# Reading a nanobody's interface with a bacterial dehydratase

The starting design was a 124-residue nanobody that lay across a helix and neighbouring strands of its target, a 3-hydroxylacyl-ACP dehydratase from Pseudomonadota. No binding was measured: every structure and outcome here came from a prediction model.

Target sequence: MCLLDMVELWSKSEIVCRTSSHRFPDNPLRANGALGIGNGIEYAAQAMAVHGALLADQDETPAVGYLTSVRDVHWQRTRLDDISSDLTIRAERISGNNINILYNFAVLAEGATLLTGRASVMLNTENL

Starting nanobody: QVKLEESGGGLVQAGGSLRLSCAASERSFRGYFMAWFRQAPGAEREFVAVIGPYGGSTYYADSVKGRFTISRDNAKVTVYLQMNNLKREDTAVYFCAVLEPSFGGGAIAAEVYWGQGTQVTVSS

Folding the sequences together gives this model.
Amino acid sequence: MCLLDMVELWSKSEIVCRTSSHRFPDNPLRANGALGIGNGIEYAAQAMAVHGALLADQDETPAVGYLTSVRDVHWQRTRLDDISSDLTIRAERISGNNINILYNFAVLAEGATLLTGRASVMLNTENL
Amino acid sequence: QVKLEESGGGLVQAGGSLRLSCAASERSFRGYFMAWFRQAPGAEREFVAVIGPYGGSTYYADSVKGRFTISRDNAKVTVYLQMNNLKREDTAVYFCAVLEPSFGGGAIAAEVYWGQGTQVTVSS
Repeated sequence: MCLLDMVELWSKSEIVCRTSSHRFPDNPLRANGALGIGNGIEYAAQAMAVHGALLADQDETPAVGYLTSVRDVHWQRTRLDDISSDLTIRAERISGNNINILYNFAVLAEGATLLTGRASVMLNTENL
Repeated sequence: QVKLEESGGGLVQAGGSLRLSCAASERSFRGYFMAWFRQAPGAEREFVAVIGPYGGSTYYADSVKGRFTISRDNAKVTVYLQMNNLKREDTAVYFCAVLEPSFGGGAIAAEVYWGQGTQVTVSS
């Protein structure tokens, strides 16, 4: 299921997406009626997937990336489902090559940071 | 396997309009981002527009904002690009793309399906 509603902007190094799906009662990531802040990483991962697809050459299937670590995670809230505004999901490539990519990610609402972290993504270099 | 068929390209005078279509043969587009890219001779492929998986939410390259409109018809499994006030700089092969992002089991992936392209030529 795609958690994202739109792309707000993107470049070679960054993607910004927006979503309202955190408010949906049938969101499959809910547990006991709540969408916990840790699910912001799921949103960030999908934004990274869209970013990779937008960067890919016409003749190639985008490489599958594996989330090998998430570090430096900070949060200001414990849940997402009670936020009445849309979420902004930002993912920025801060280093990397065709094998390993380091992303900073953030989840925001109304300009306020809710969750930040760094993700290491290892790309599958085998032919797809 | 999604197969995409583009249509609506051609030769048009500057200031004119064209509407491109991109139809999928076998799938619902619900849950998929849909995008247009273009490539002029001797240039790198350039992003044009993207529309969200649930319709209504759009993003445009600055060079086309205000002149081009991306839309989708989920019942017909089709994305459109309405191009108005065309300029010589818009001459390119236009490609549609369908993107399905996923994350599961630690894997970050997108299924991407490309059309073969349709030529748009804007004459003076």

Residues are numbered sequentially along each chain, not by an antibody scheme. The binder's CDR1 and CDR2 covered the target's N-terminal stretch, C2 to W10. CDR3 ran along the target helix containing E42 to L54 and made backbone hydrogen bonds with the strand at G65 and L67, while the framework reached the target's W10, L54 and Q58. Each round made replacements in the parent, the best design up to that point.

## CDR2 and the N-terminal strand

The first round combined G52→P + Y59→W. The binder's G52 only grazed the target's D5, while Y59 lay against the target's V7, E8 and L9. Introducing the pair sharply decreased predicted affinity, and no reliable pose emerged. Proline restricts the backbone and tryptophan adds bulk, but either could have been responsible.

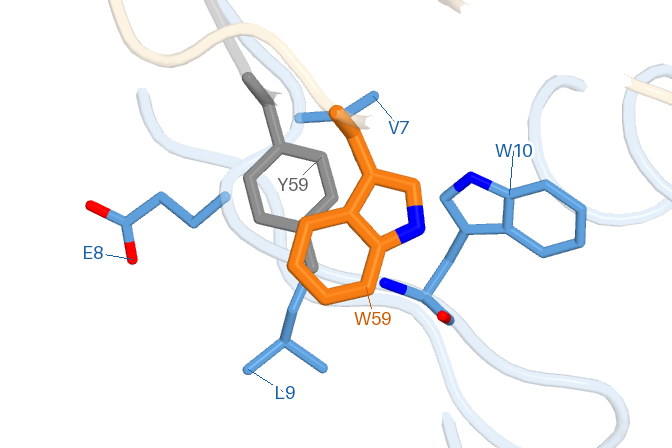
Y59→W beside the target's V7, E8, L9 and W10, with the old side chain in gray, the new one in orange and target residues in blue. These views use one predicted model apiece and draw its polar contacts as dashes; only those that persist from model to model count as bonds in the text.

Next came G52→S alone, putting a small polar side chain on the glycine near the target's D5. Given this replacement, the binder was predicted to bind far worse, and it could not be placed with confidence. Even serine may have been too large, or the loop may have needed a backbone shape that glycine adopts most easily.

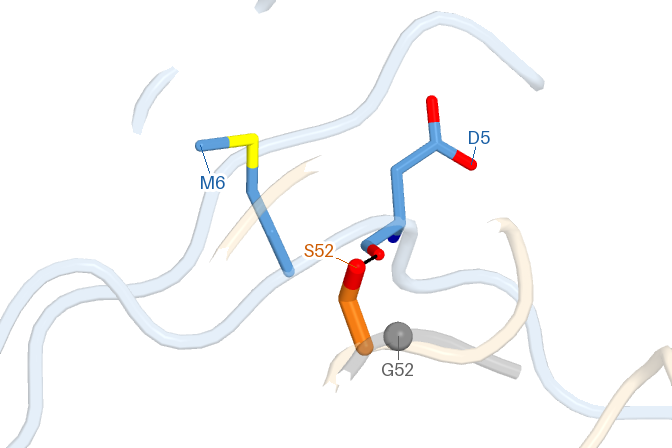
G52→S with the target's D5 and M6.

G52→K brought a long, positively charged side chain to the same spot by the target's acidic D5. The variant's affinity was estimated to be far below the parent's, again without a dependable pose. Any attraction to the aspartate apparently could not make up for losing glycine.

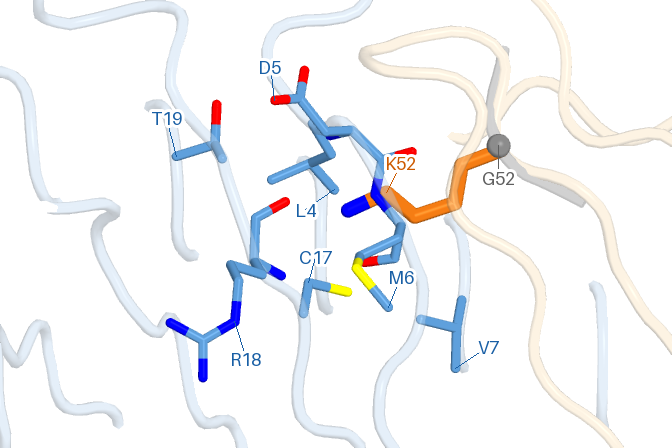
G52→K, laid onto the parent's pose, with the target's L4 to V7 and C17 to T19.

## CDR3 along the G65–L67 strand

A107→V enlarged a binder residue that rested on the target's Y66. It was expected to improve binding, and the variant became the parent. Valine kept the Y66 contact. Elsewhere, the binder's L99 gained the target's V50 and P101 gained Q46, while Y59 lost the target's V7 and A109 lost V64. Valine favors an extended backbone, so it may have steadied the stretch of CDR3 that paired with the target strand.

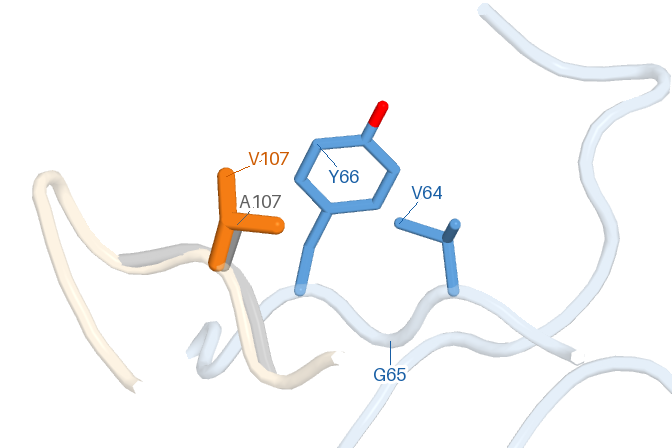
A107→V with the target's V64, G65 and Y66.

## Around the target's C2 and V50

F33→L changed a CDR1 ring that sat among the target's C2, L4, M6, V7 and V50. Introducing it greatly decreased predicted affinity and left no trustworthy pose. Leucine is also hydrophobic, but probably lacked the breadth to bridge the target's N-terminal stretch and its helix.

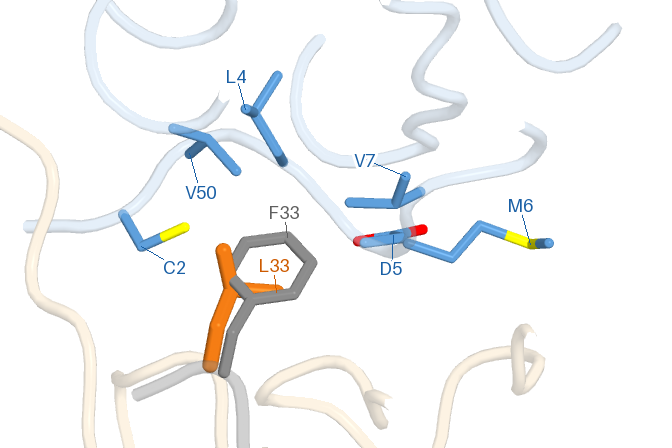
F33→L amid the target's C2, L4, D5, M6, V7 and V50.

Y54→L replaced a binder tyrosine that hydrogen-bonded to the backbone of the target's C2 and leaned on D5. With leucine there, the binder was predicted to bind worse. The new side chain only brushed D5, and the binder's L99 lost the target's V50, although I108 gained L67. The missing hydrogen bond was a likely cause, since leucine has no polar group to offer.

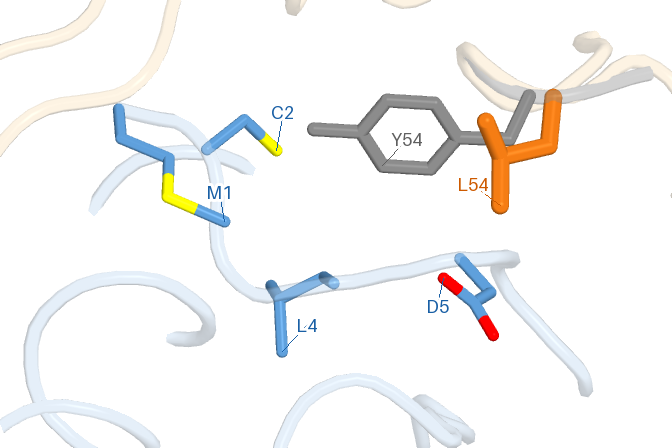
Y54→L near the target's M1, C2, L4 and D5.

## CDR3 across the helix

L99→Y changed a binder residue that touched the target's V50. The variant's estimated affinity was much lower than the parent's, and its placement was uncertain. This face of the helix is nonpolar, so tyrosine's hydroxyl may have been pressed against it without a partner.

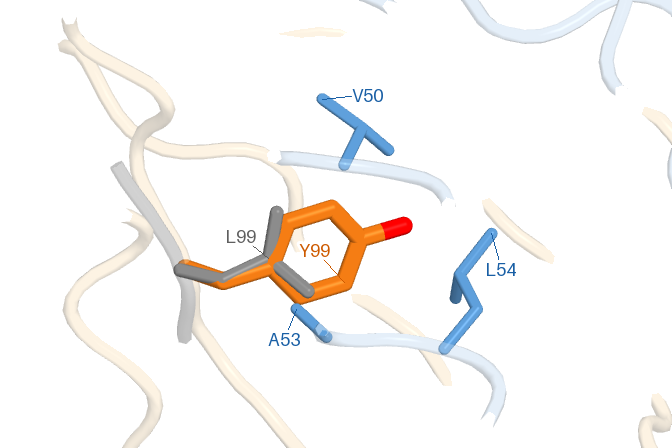
L99→Y by the target's V50, A53 and L54.

The next round paired I108→F + V112→M. The binder's I108 nestled against the target's A45, M48, A49, G65 and V121 and shared a backbone hydrogen bond with G65, while V112 touched the target's P62. The pair was expected to weaken binding severely. F108 kept the hydrogen bond and most neighbours but lost A45, and M112 traded P62 for A53. The ring may have fitted less snugly than isoleucine, though these modest shifts did not explain so large a drop or single out either replacement.

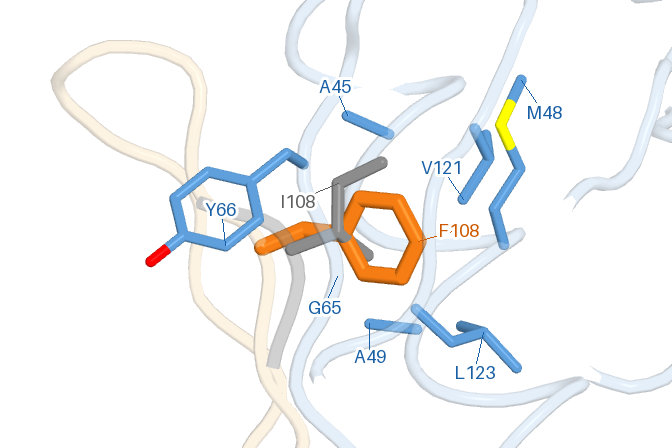
I108→F among the target's A45, M48, A49, G65, Y66, V121 and L123.

P101→M + F103→I altered the binder's P101, which met the target's C2, Q46 and V50, and F103, which met E42, A45 and L67. Introducing both left predicted affinity about unchanged, and the parent stayed. M101 kept proline's partners, whereas I103 moved to the target's L3 and L29. The backbones of the binder's S102 and G104 formed hydrogen bonds to the target's Q46 and E42, respectively, perhaps offsetting the lost ring contacts.

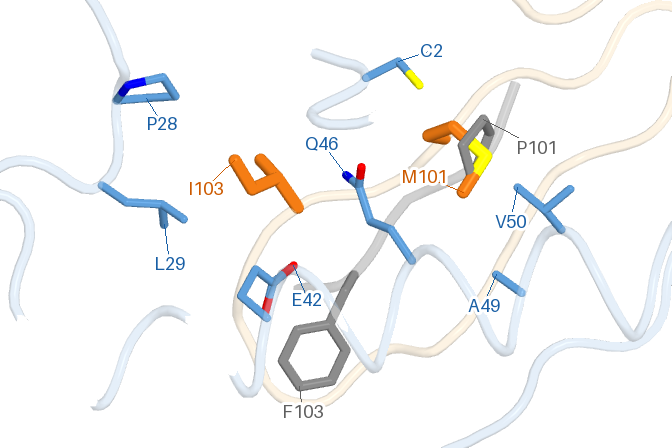
P101→M + F103→I with the target's C2, P28, L29, E42, Q46, A49 and V50.

Then came L99→F + S102→V. The binder's L99 touched the target's V50, and S102 skimmed Q46 and A49. With this pair, the binder was predicted to bind far better, and both replacements were carried forward. F99 spanned the target's V50, A53 and L54, while V102 only brushed A49. Among smaller shifts, the binder's E111 reached the target's P62 and F33 lost L4. A broad ring without tyrosine's hydroxyl plausibly suited this nonpolar patch, but V102 may also have contributed.

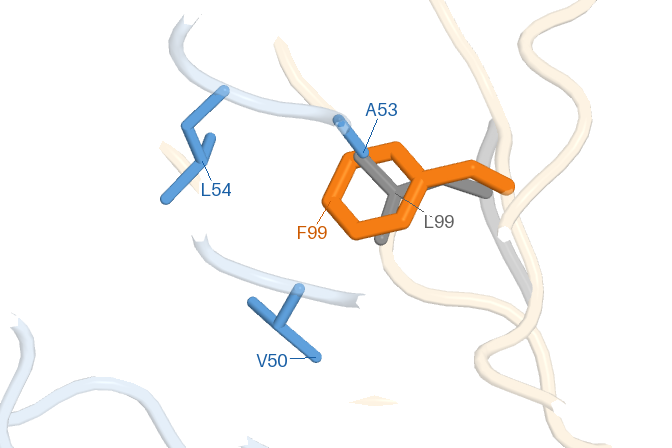
L99→F against the target's V50, A53 and L54.

F99→V shrank the binder side chain covering the target's V50, A53 and L54. This variant's affinity was estimated to be far lower than the parent's. Valine reached only A53, and the binder's Y54 lost its hydrogen bond to the target's C2. It was probably too short to cover the patch, which supported a real role for the ring.

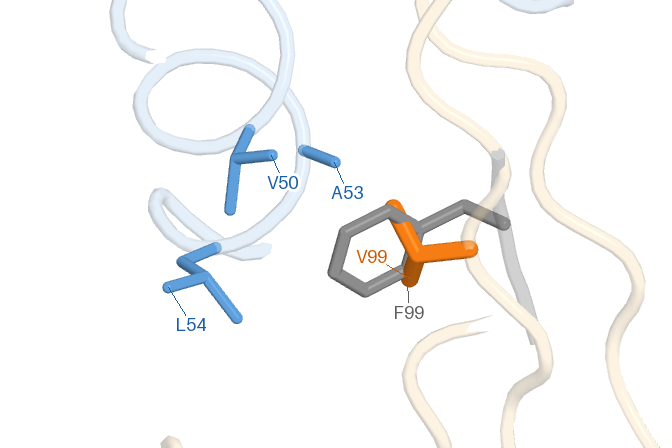
F99→V with the target's V50, A53 and L54.

E111→K reversed the charge of a binder residue resting on the target's P62. It was expected to weaken binding greatly. Lysine found no lasting target contact, the binder's F37 and F95 lost the target's L54 and Q58, and the hydrogen bond to C2 disappeared. The glutamate had shown no salt bridge to the target, so its contacts did not explain the size of the loss.

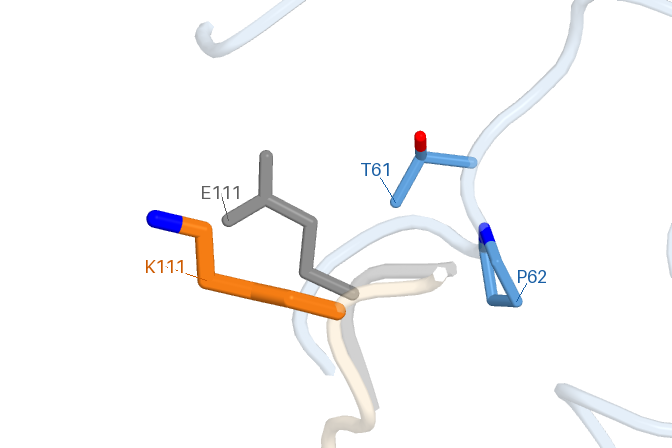
E111→K near the target's T61 and P62.

F99→Q put a polar amide in place of the binder's ring on the target's V50, A53 and L54. Introducing it decreased predicted affinity steeply, with no convincing pose. As with tyrosine, a polar group probably found little to bond with on this surface.

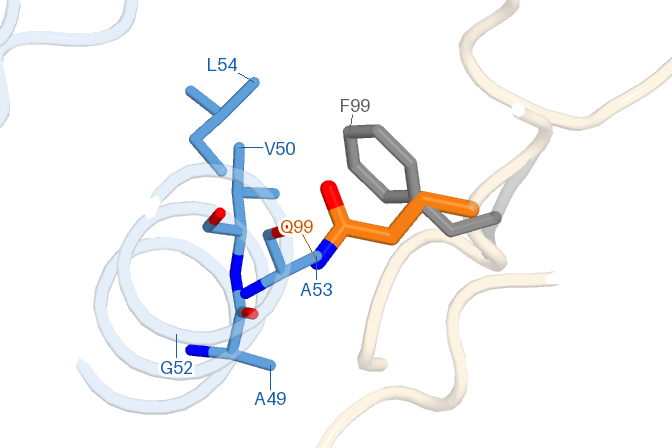
F99→Q, laid onto the parent's pose, with the target's A49, V50, G52, A53 and L54.

## CDR1 and CDR2 on the N-terminal strand

F33→G + Y59→W changed the binder's F33, then on the target's M6, V7 and V50, and Y59, on V7 through W10. Given both, the binder was predicted to bind far worse and had no reliable placement. Removing the ring at 33 could have sufficed, considering the leucine result. Y59→W was never tested alone, so its own effect remained unknown.

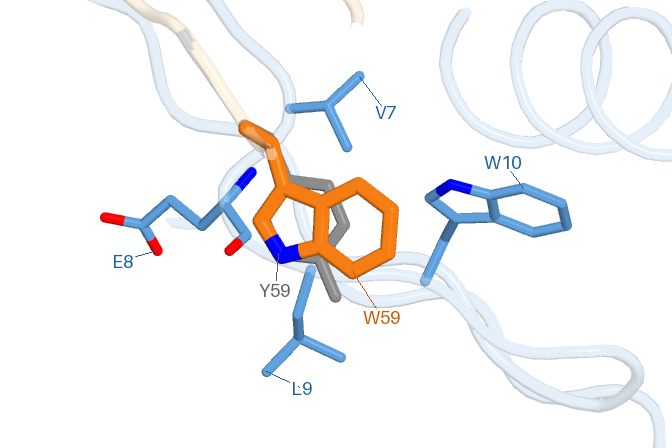
Y59→W, laid onto the parent's pose, beside the target's V7, E8, L9 and W10.

G52→Q returned to the binder glycine that grazed the target's D5. The variant's estimated affinity fell far below the parent's. Glutamine did contact D5 and M6, but the binder's V50 lost the target's V7, F99 lost the target's V50, and the hydrogen bond to C2 vanished. The binder's E44 also came close to the target's like-charged D57. Despite a new backbone hydrogen bond from the binder's A110 to the target's A63, making room for a side chain seemed to unseat the interface.

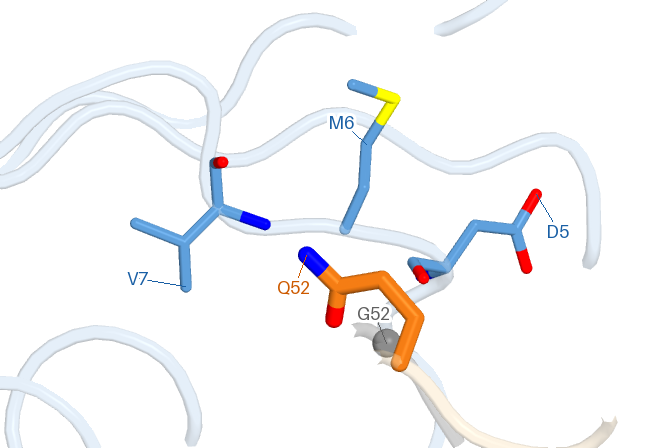
G52→Q with the target's D5, M6 and V7.

T58→A trimmed a binder residue that made only glancing contact with the target's M6 and V7. It was expected to improve binding, and it was kept. Alanine had no steady target contact. The binder's F33 regained the target's L4, while I108 lost L67 and G115 lost a backbone hydrogen bond to Q58. These changes offered no clear explanation for the gain.

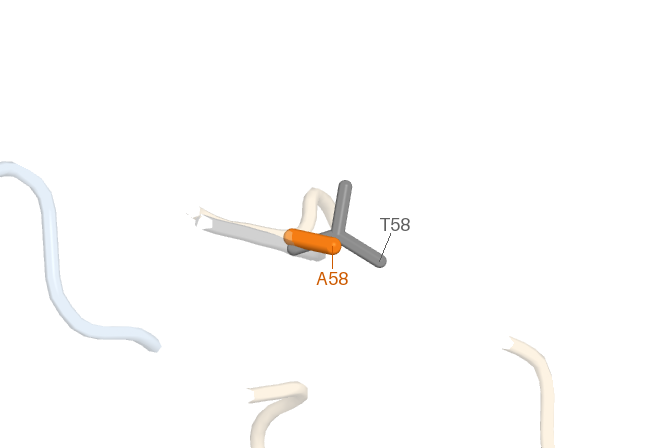
T58→A, with no target residue close enough to be drawn.

## What this target wants from a binder

The best design carried T58→A + L99→F + S102→V + A107→V. It had a confidently modelled interface and was predicted to bind far better than the start.

Final nanobody: QVKLEESGGGLVQAGGSLRLSCAASERSFRGYFMAWFRQAPGAEREFVAVIGPYGGSAYYADSVKGRFTISRDNAKVTVYLQMNNLKREDTAVYFCAVFEPVFGGGVIAAEVYWGQGTQVTVSS

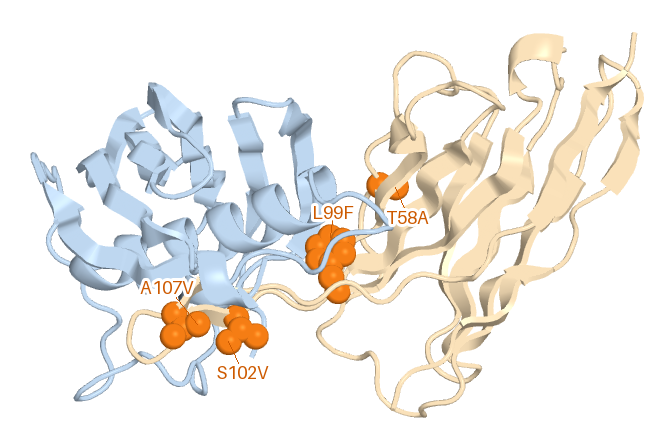
The final complex, with the target in pale blue, the binder in pale orange and the side chains that differ from the start as orange spheres.

The predictions favored broad, nonpolar rings at two binder positions: F33, between the target's N-terminal stretch and helix, and F99, over the target's V50, A53 and L54. They also favored glycine at binder position 52, a tyrosine at 54 able to hydrogen-bond to the target's C2 backbone, and valine at 107 against the target's Y66. The binder's G106 and I108 supplied backbone pairing with the target strand, and I108 also packed between that strand and the helix.

Alanine was preferred to threonine at binder position 58, for unclear reasons. V102 arrived only alongside F99, and positions 101 and 103 tolerated one joint change. The modelled results argued against adding a side chain at 52, shrinking 33, placing short or polar side chains at 99, putting lysine at 111, or enlarging 108 and 112 together.